Side-chain replacements in a nanobody against a Fusarium PA14 domain-containing protein

The target, a PA14 domain-containing protein from Fusarium: MSSAQGFITSIQPGRFTATFNIDDSVYVFSGDVNPPTQPFQSNSATLEYNSVESLGGFQQFNGIIGSGNEVSFTFSDGTAIKGPLDIPVNPASQVSGTGSWSLN

The starting nanobody, numbered sequentially along its chain: EVQLVESGGGVVQPGRSLRLSCAASGFEFRRRMMHWVRQAPGKGLEWIGNIYSSGETNYNPSLKSLVTISRDDSTNTLYLQMNSLRAEDTAIYYCARGGYYSPPGYDVRYFKYWGKGTLVTVSS

The two are predicted to dock like this:
Amino acid sequence: MSSAQGFITSIQPGRFTATFNIDDSVYVFSGDVNPPTQPFQSNSATLEYNSVESLGGFQQFNGIIGSGNEVSFTFSDGTAIKGPLDIPVNPASQVSGTGSWSLN
Amino acid sequence: EVQLVESGGGVVQPGRSLRLSCAASGFEFRRRMMHWVRQAPGKGLEWIGNIYSSGETNYNPSLKSLVTISRDDSTNTLYLQMNSLRAEDTAIYYCARGGYYSPPGYDVRYFKYWGKGTLVTVSS
């Protein structure tokens, strides 16, 4: 299990991107959460992954936004994204979603 | 070496549609998000929109009713469909790719690779 540092940005309710730098490549996950949540942001997120090959294509995930002032997503392939929220989200929301990886 | 080559520009009458193409080479196009940007005479760069490797798109809100971005990963080609063209859409149109560590989005300062552009002139 490898780890990378990055950040999470949510511009629209229910949508987010997570951006990580790995070996001079920039990986971006674009995801939709259900139910839609207020925008959220983490300027210090951690990606846990098995290999860079797993950072591709379509992915499904579950998550919690707001609990302990954190956001946490777990992908069906065991990949995880988590970090502290820059602005609190109350009440906490349990979500599921889908998204995909791209390179920047 | 990364290359981006736009084509399909020209003179078109107001109210007509036009599709621009961007041929990409020198990188793994199918995994990369791609952008369209334009520059009208005497104005700054204006981000039009992007497309992720999944095919999902995001648009400049002021332009989203006029444009559609698509991609064909089998031919490494990015497209911009523009409808109901107006004189104010006269511009040089560029395709671009990121490459810097930055949030994905509309800030053109973070686009590392650019085509040379194709001129669209909307005139009666």

Every structure here, and every gain or loss, is computed rather than measured.

1. Q: Binder Tyr101, in CDR3, rests against target Phe7, Thr19, Phe20, Asn21 and Val26. What does Tyr101 to Gln do? A: Predicted affinity decreases, so the starting design remains the baseline. Gln101 keeps target Phe7 and hydrogen-bonds to Thr19, but the pose shifts and binder Pro104 leaves target Thr17 and Val28. Glutamine probably covers these strands less well than a ring.

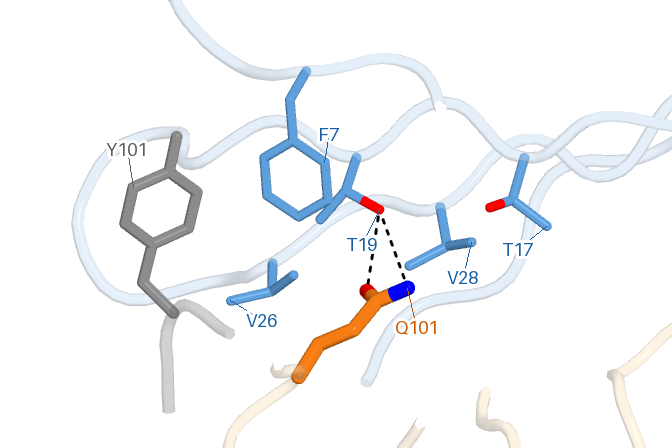
Tyr101 (gray) to Gln (orange) near target Phe7, Thr19 and Val26 (blue), with the old binder overlaid on the new pose. Dashes in these pictures mark polar contacts in a single prediction; only those that persist from model to model count as bonds in the text.

2. Q: Binder Arg32, in CDR1, contacts target Leu103 and hydrogen-bonds to the Asn104 backbone. How does Arg32 to Leu fare with Tyr101 to Phe? A: The pair brings a large predicted loss and is dropped. No reliable pose emerges; the missing arginine, tyrosine hydroxyl or both could be responsible.

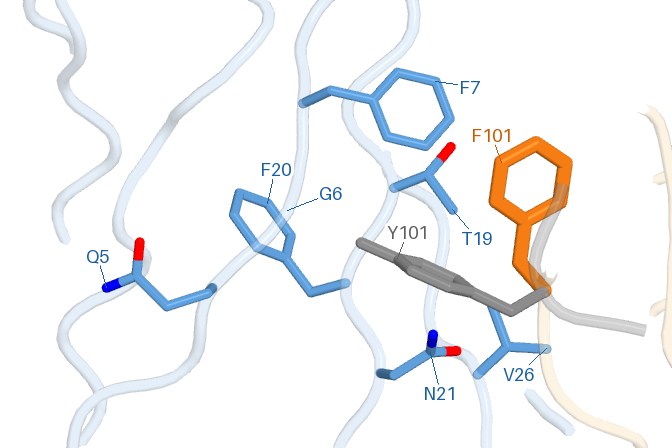
Tyr101 to Phe beside target Phe7, Thr19 and Asn21.

3. Q: Binder Glu56, in CDR2, forms a salt bridge with target Arg15. In CDR3, Gly98 grazes target Asn104, to which the Tyr100 backbone hydrogen-bonds. What follows Glu56 to Gly, Gly98 to Asn and Tyr100 to Pro? A: Predicted affinity decreases sharply, and the baseline stands. Placement is uncertain, but the lost charge and proline's lack of a backbone NH are plausible causes.

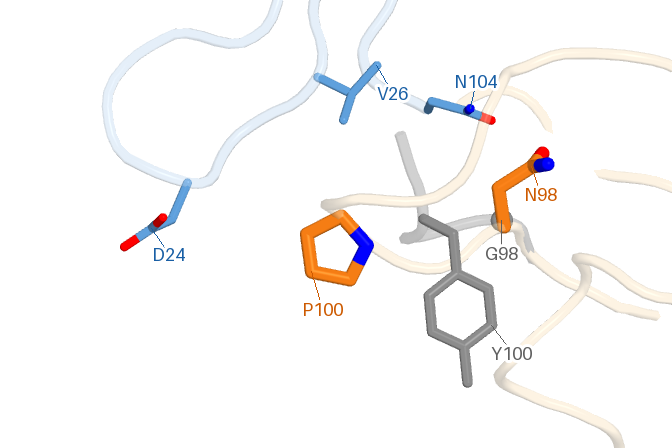
Tyr100 to Pro and Gly98 to Asn, overlaid on the earlier pose near target Val26 and Asn104.

4. Q: Binder Met33, in CDR1, touches target Val28 and Asn104 and pairs backbones with Leu103. What about Met33 to Phe, Glu56 to Lys and Tyr101 to Leu? A: They are predicted to destabilize the complex and are discarded. The pose is unresolved; lysine might repel target Arg15, though no replacement is isolated.

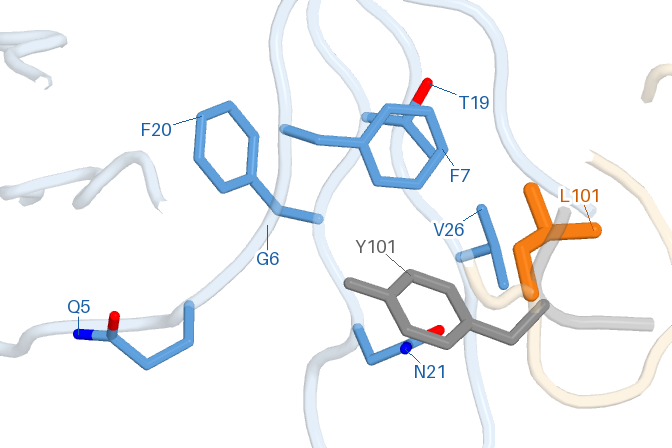
Tyr101 to Leu beside target Phe7, Thr19 and Val26.

5. Q: Binder Gly98 only brushes target Asn104. What does Gly98 to Met do alone? A: It gives a predicted loss, so glycine stays. There is no dependable pose, but a long, nonpolar side chain may fit poorly beside the polar end of the target chain.

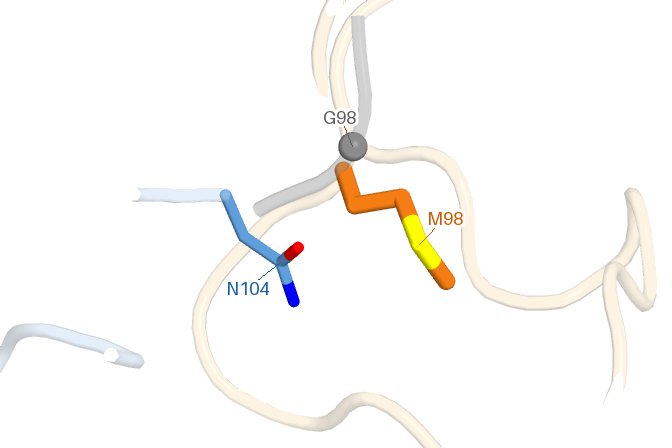
Gly98 to Met beside target Asn104.

6. Q: Binder Arg32 contacts target Leu103 and Asn104, with binder Gly98 near the latter. What comes of Arg32 to Gly plus Gly98 to Tyr? A: A large predicted loss leaves the baseline unchanged. The candidate cannot be placed reliably; glycine presumably gives up packing, while tyrosine may crowd the site.

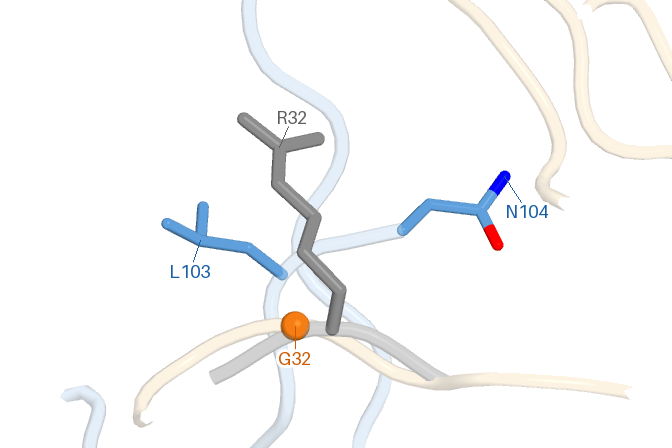
Arg32 to Gly beside target Leu103 and Asn104.

7. Q: Binder Tyr52, in CDR2, lies against target Ser30. What is the effect of Tyr52 to Thr? A: Predicted affinity decreases greatly, and the replacement is dropped. The new contacts are uncertain, but short, branched threonine probably cannot reach the surface that the ring covers.

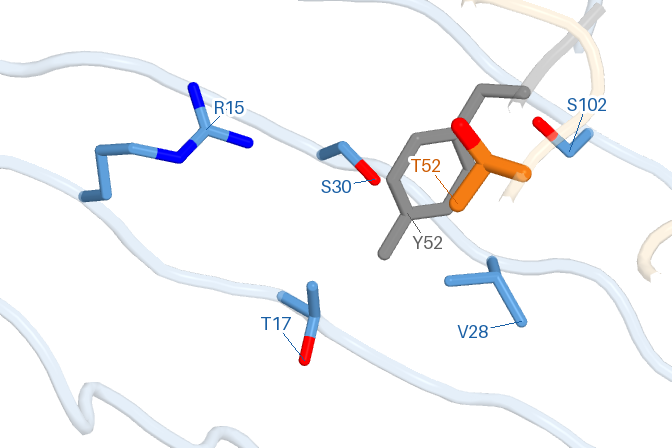
Tyr52 to Thr near target Thr17, Val28 and Ser30.

8. Q: In CDR3, Arg97 skims target Asn104, Tyr100 bonds to it, and Tyr101 covers the target's Phe7 patch. How do Arg97 to Gln, Tyr100 to Phe and Tyr101 to Ile fare? A: The result is a predicted loss, and none is kept. No clear pose forms; losing the ring at 101 is one possible cause.

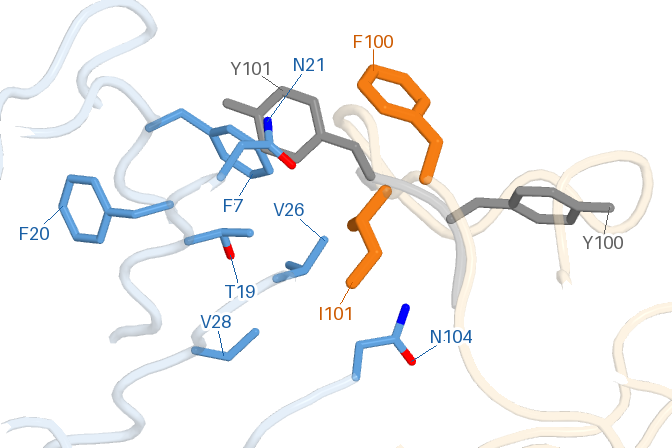
Tyr101 to Ile and Tyr100 to Phe near target Phe7, Val26 and Asn104.

9. Q: Binder Ser53, in CDR2, hydrogen-bonds to target Ser102 and the Trp101 backbone. What happens with Ser53 to His? A: It is predicted to destabilize the complex and is set aside. The binding geometry is uncertain, but an imidazole ring may be too bulky so near the target backbone.

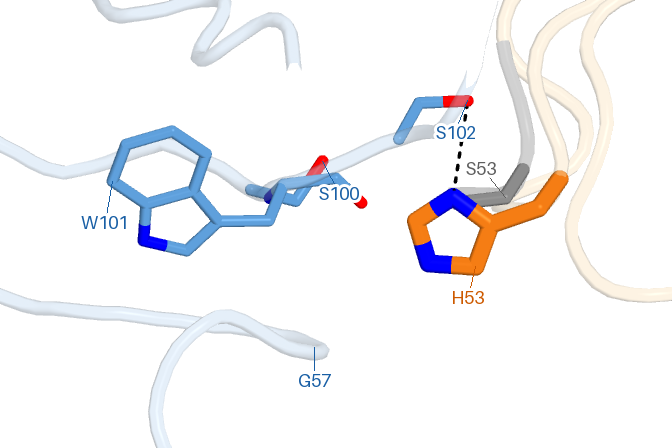
Ser53 to His near target Ser100, Trp101 and Ser102.

10. Q: And Ser53 to Ala, at that same contact with target Trp101 and Ser102? A: Predicted affinity increases, making this candidate the baseline. Ala53 loses the side-chain hydrogen bonds but keeps its backbone bond to target Ser102 and nestles against that residue. A methyl group may fill the space without the cost of stripping water from a hydroxyl.

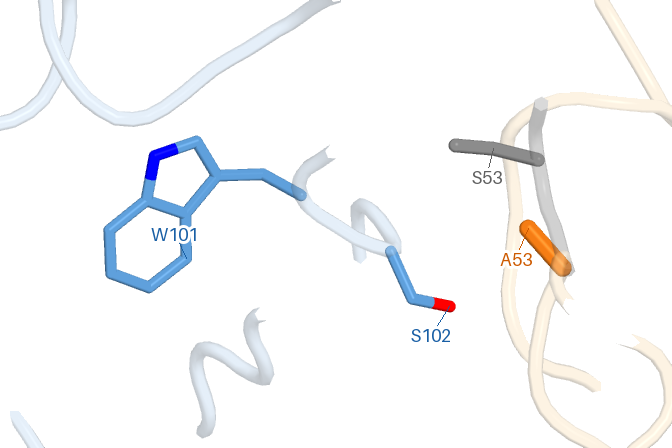
Ser53 to Ala beside target Trp101 and Ser102.

11. Q: Binder Ala53 sits against target Ser102, and binder Tyr101 against target Phe7, Thr19, Asn21 and Val26. What do Ala53 to Leu and Tyr101 to Ile yield? A: They yield a large predicted loss, so the baseline holds. Without a trustworthy pose, crowding at 53 and poorer coverage at 101 remain guesses.

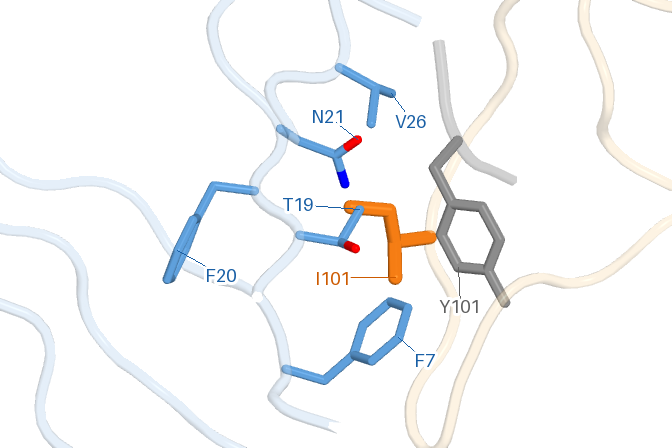
Tyr101 to Ile near target Phe7, Thr19 and Val26.

12. Q: Binder Tyr52 now only grazes target Val28 and Ser102, CDR2's Asn58 has no steady partner, and binder Gly98 brushes target Asn104. What about Tyr52 to Phe, Asn58 to Asp and Gly98 to Asn? A: A large predicted gain carries all three into the baseline. Phe52 meets target Thr17 and Ser30, Asp58 forms a salt bridge with target Arg15, and Asn98 settles against target Asn104. Charge pairing and closer packing probably help, though their shares cannot be separated.

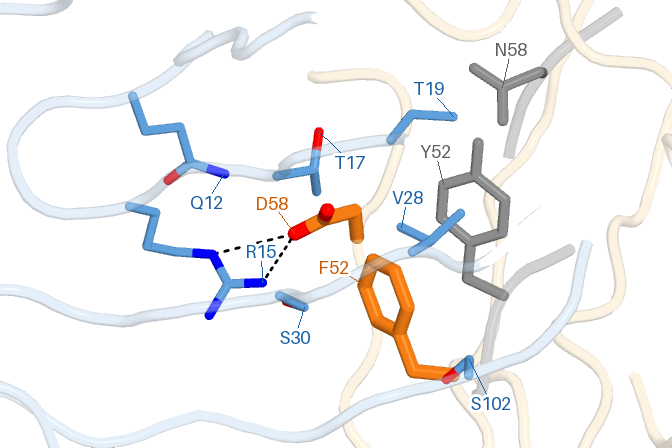
Tyr52 to Phe and Asn58 to Asp near target Arg15, Thr17 and Ser30.

13. Q: Binder Glu56 lies near the like-charged target Asp32. What does Glu56 to Asn do? A: Predicted affinity decreases steeply, so glutamate stays. Asn56 scarcely reaches target Arg15 and Ser30. The baseline's contacts do not explain this, though the starting design's salt bridge suggests that attraction to Arg15 outweighs the repulsion.

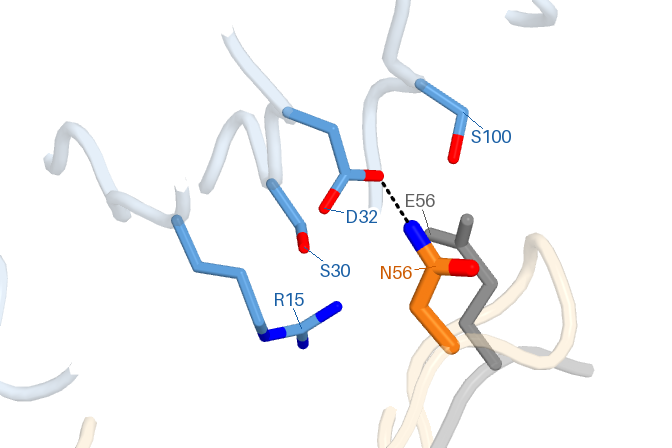
Glu56 to Asn near target Arg15, Ser30 and Asp32.

14. Q: Binder Arg97 now hydrogen-bonds to the backbone of target Asn104, a residue also held by the binder's Tyr100 backbone. What follows Arg97 to Tyr and Tyr100 to Ala? A: The pair is predicted to stabilize the complex and joins the baseline. Tyr97 hardly contacts Asn104, but Ala100 keeps its bond, and binder Asn98 and Ser102 add backbone bonds to that residue. Binder Met33 loses contact with target Val28. Together, the replacements may let CDR3 wrap the target's end more closely.

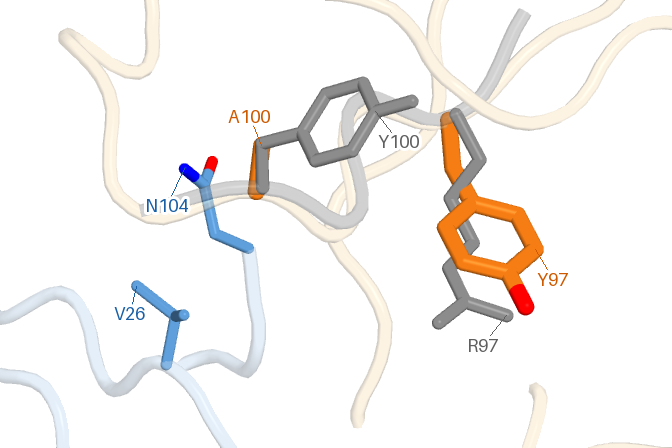
Tyr100 to Ala and Arg97 to Tyr near target Val26 and Asn104.

15. Q: Binder Arg32, Phe52 and CDR2's Ser54 touch target Leu103, Ser30 and Phe58, respectively. How do Arg32 to Val, Phe52 to Trp and Ser54 to Asn fare? A: The predicted loss is large, and they are discarded. No convincing pose appears; valine may be too short, or the other newcomers too big.

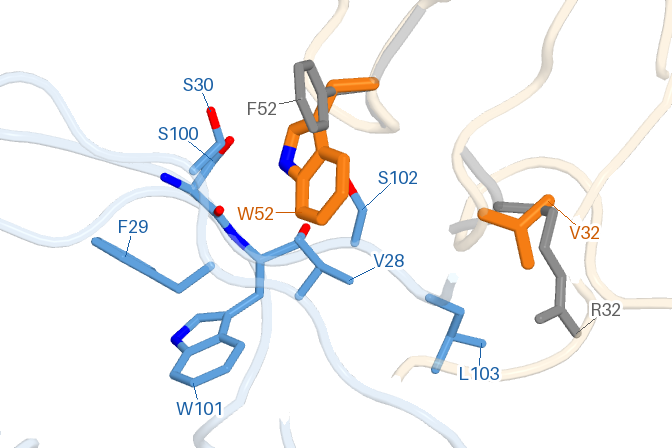
Phe52 to Trp and Arg32 to Val, overlaid on the earlier pose near target Ser30 and Leu103.

16. Q: Binder Phe52 leans on target Ser30, while the binder's Ala100 backbone bonds to target Asn104. What about Phe52 to His with Ala100 to Pro? A: They are predicted to destabilize the complex greatly, and neither is kept. The arrangement is unresolved. Histidine is more polar, and proline may disrupt the loop's backbone bonding.

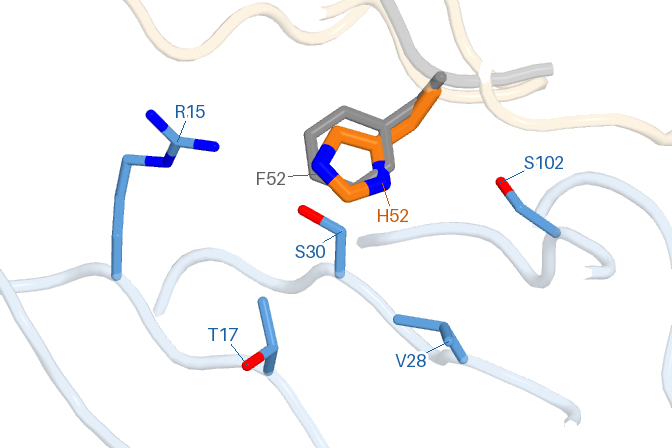
Phe52 to His near target Thr17, Val28 and Ser30.

17. Q: Binder Tyr101 now spans target Gly6, Phe7, Thr19, Phe20, Asn21 and Val26. What comes of Tyr101 to Thr? A: Predicted affinity decreases sharply, so tyrosine remains. Thr101 merely skims target Asn21 and Val26. Binder Asn98 loses its backbone bond to target Asn104, and binder Pro104 leaves target Thr17, suggesting that the ring also steadies the loop.

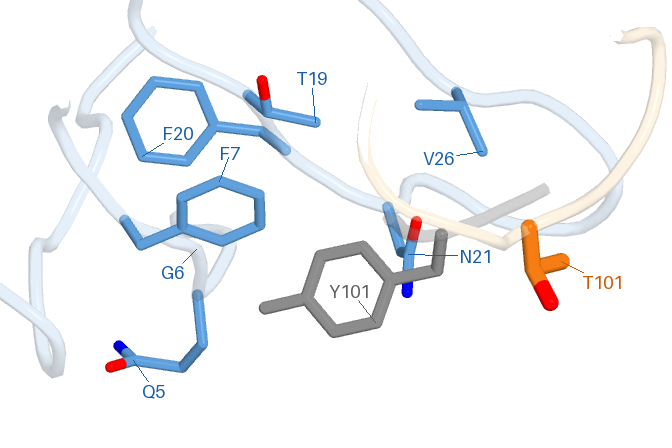
Tyr101 to Thr near target Phe7, Asn21 and Val26.

18. Q: Binder Phe52 contacts target Ser30, Tyr101 covers the same patch, and the backbone of CDR3's Ser102 bonds to target Asn104. What do Phe52 to Tyr, Tyr101 to His and Ser102 to Gly produce? A: They produce a large predicted loss and are dropped. Tyr52 touches target Thr17 and Ser30, but His101 has no lasting contact and Gly102 only grazes target Val26 and Asn104. Binder Ala100 loses its bond, and binder Pro104 takes over target Phe7 from Pro103. A loosened CDR3 is the likely reason.

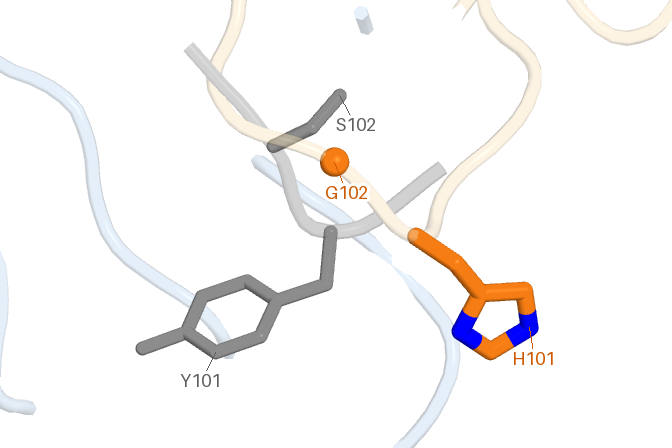
Tyr101 to His and Ser102 to Gly, with the old binder overlaid on the new pose.

The best design is candidate 14, a large predicted gain over the start, with a confidently modelled interface. It carries Tyr52 to Phe, Ser53 to Ala, Asn58 to Asp, Arg97 to Tyr, Gly98 to Asn and Tyr100 to Ala.

Its sequence: EVQLVESGGGVVQPGRSLRLSCAASGFEFRRRMMHWVRQAPGKGLEWIGNIFASGETDYNPSLKSLVTISRDDSTNTLYLQMNSLRAEDTAIYYCAYNGAYSPPGYDVRYFKYWGKGTLVTVSS

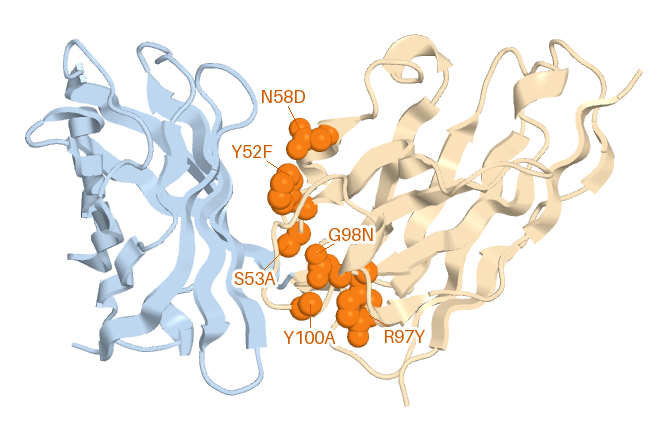
The final complex, with the target pale blue, the binder pale orange and the replaced side chains as orange spheres.

Against this target, the predictions favor tyrosine at binder position 101, covering the strands around target Phe7, Thr19 and Val26, with binder Pro103 and Pro104 packed alongside. They also favor a backbone grip on the target's end: binder Arg31 and Met33 bond to target Leu103, while binder Asn98, Gly99, Ala100 and Ser102 bond to target Asn104. In CDR2, they favor phenylalanine at 52 against target Ser30, a small alanine at 53 against target Ser102, and acidic residues at 56 and 58 facing target Arg15.

Single replacements argue against glutamine or threonine at binder position 101, threonine at 52, histidine at 53, asparagine at 56 and methionine at 98. Proline at 100 and replacing binder Arg32 also look unfavorable in the predictions, but appear only alongside other changes, so those warnings are less certain.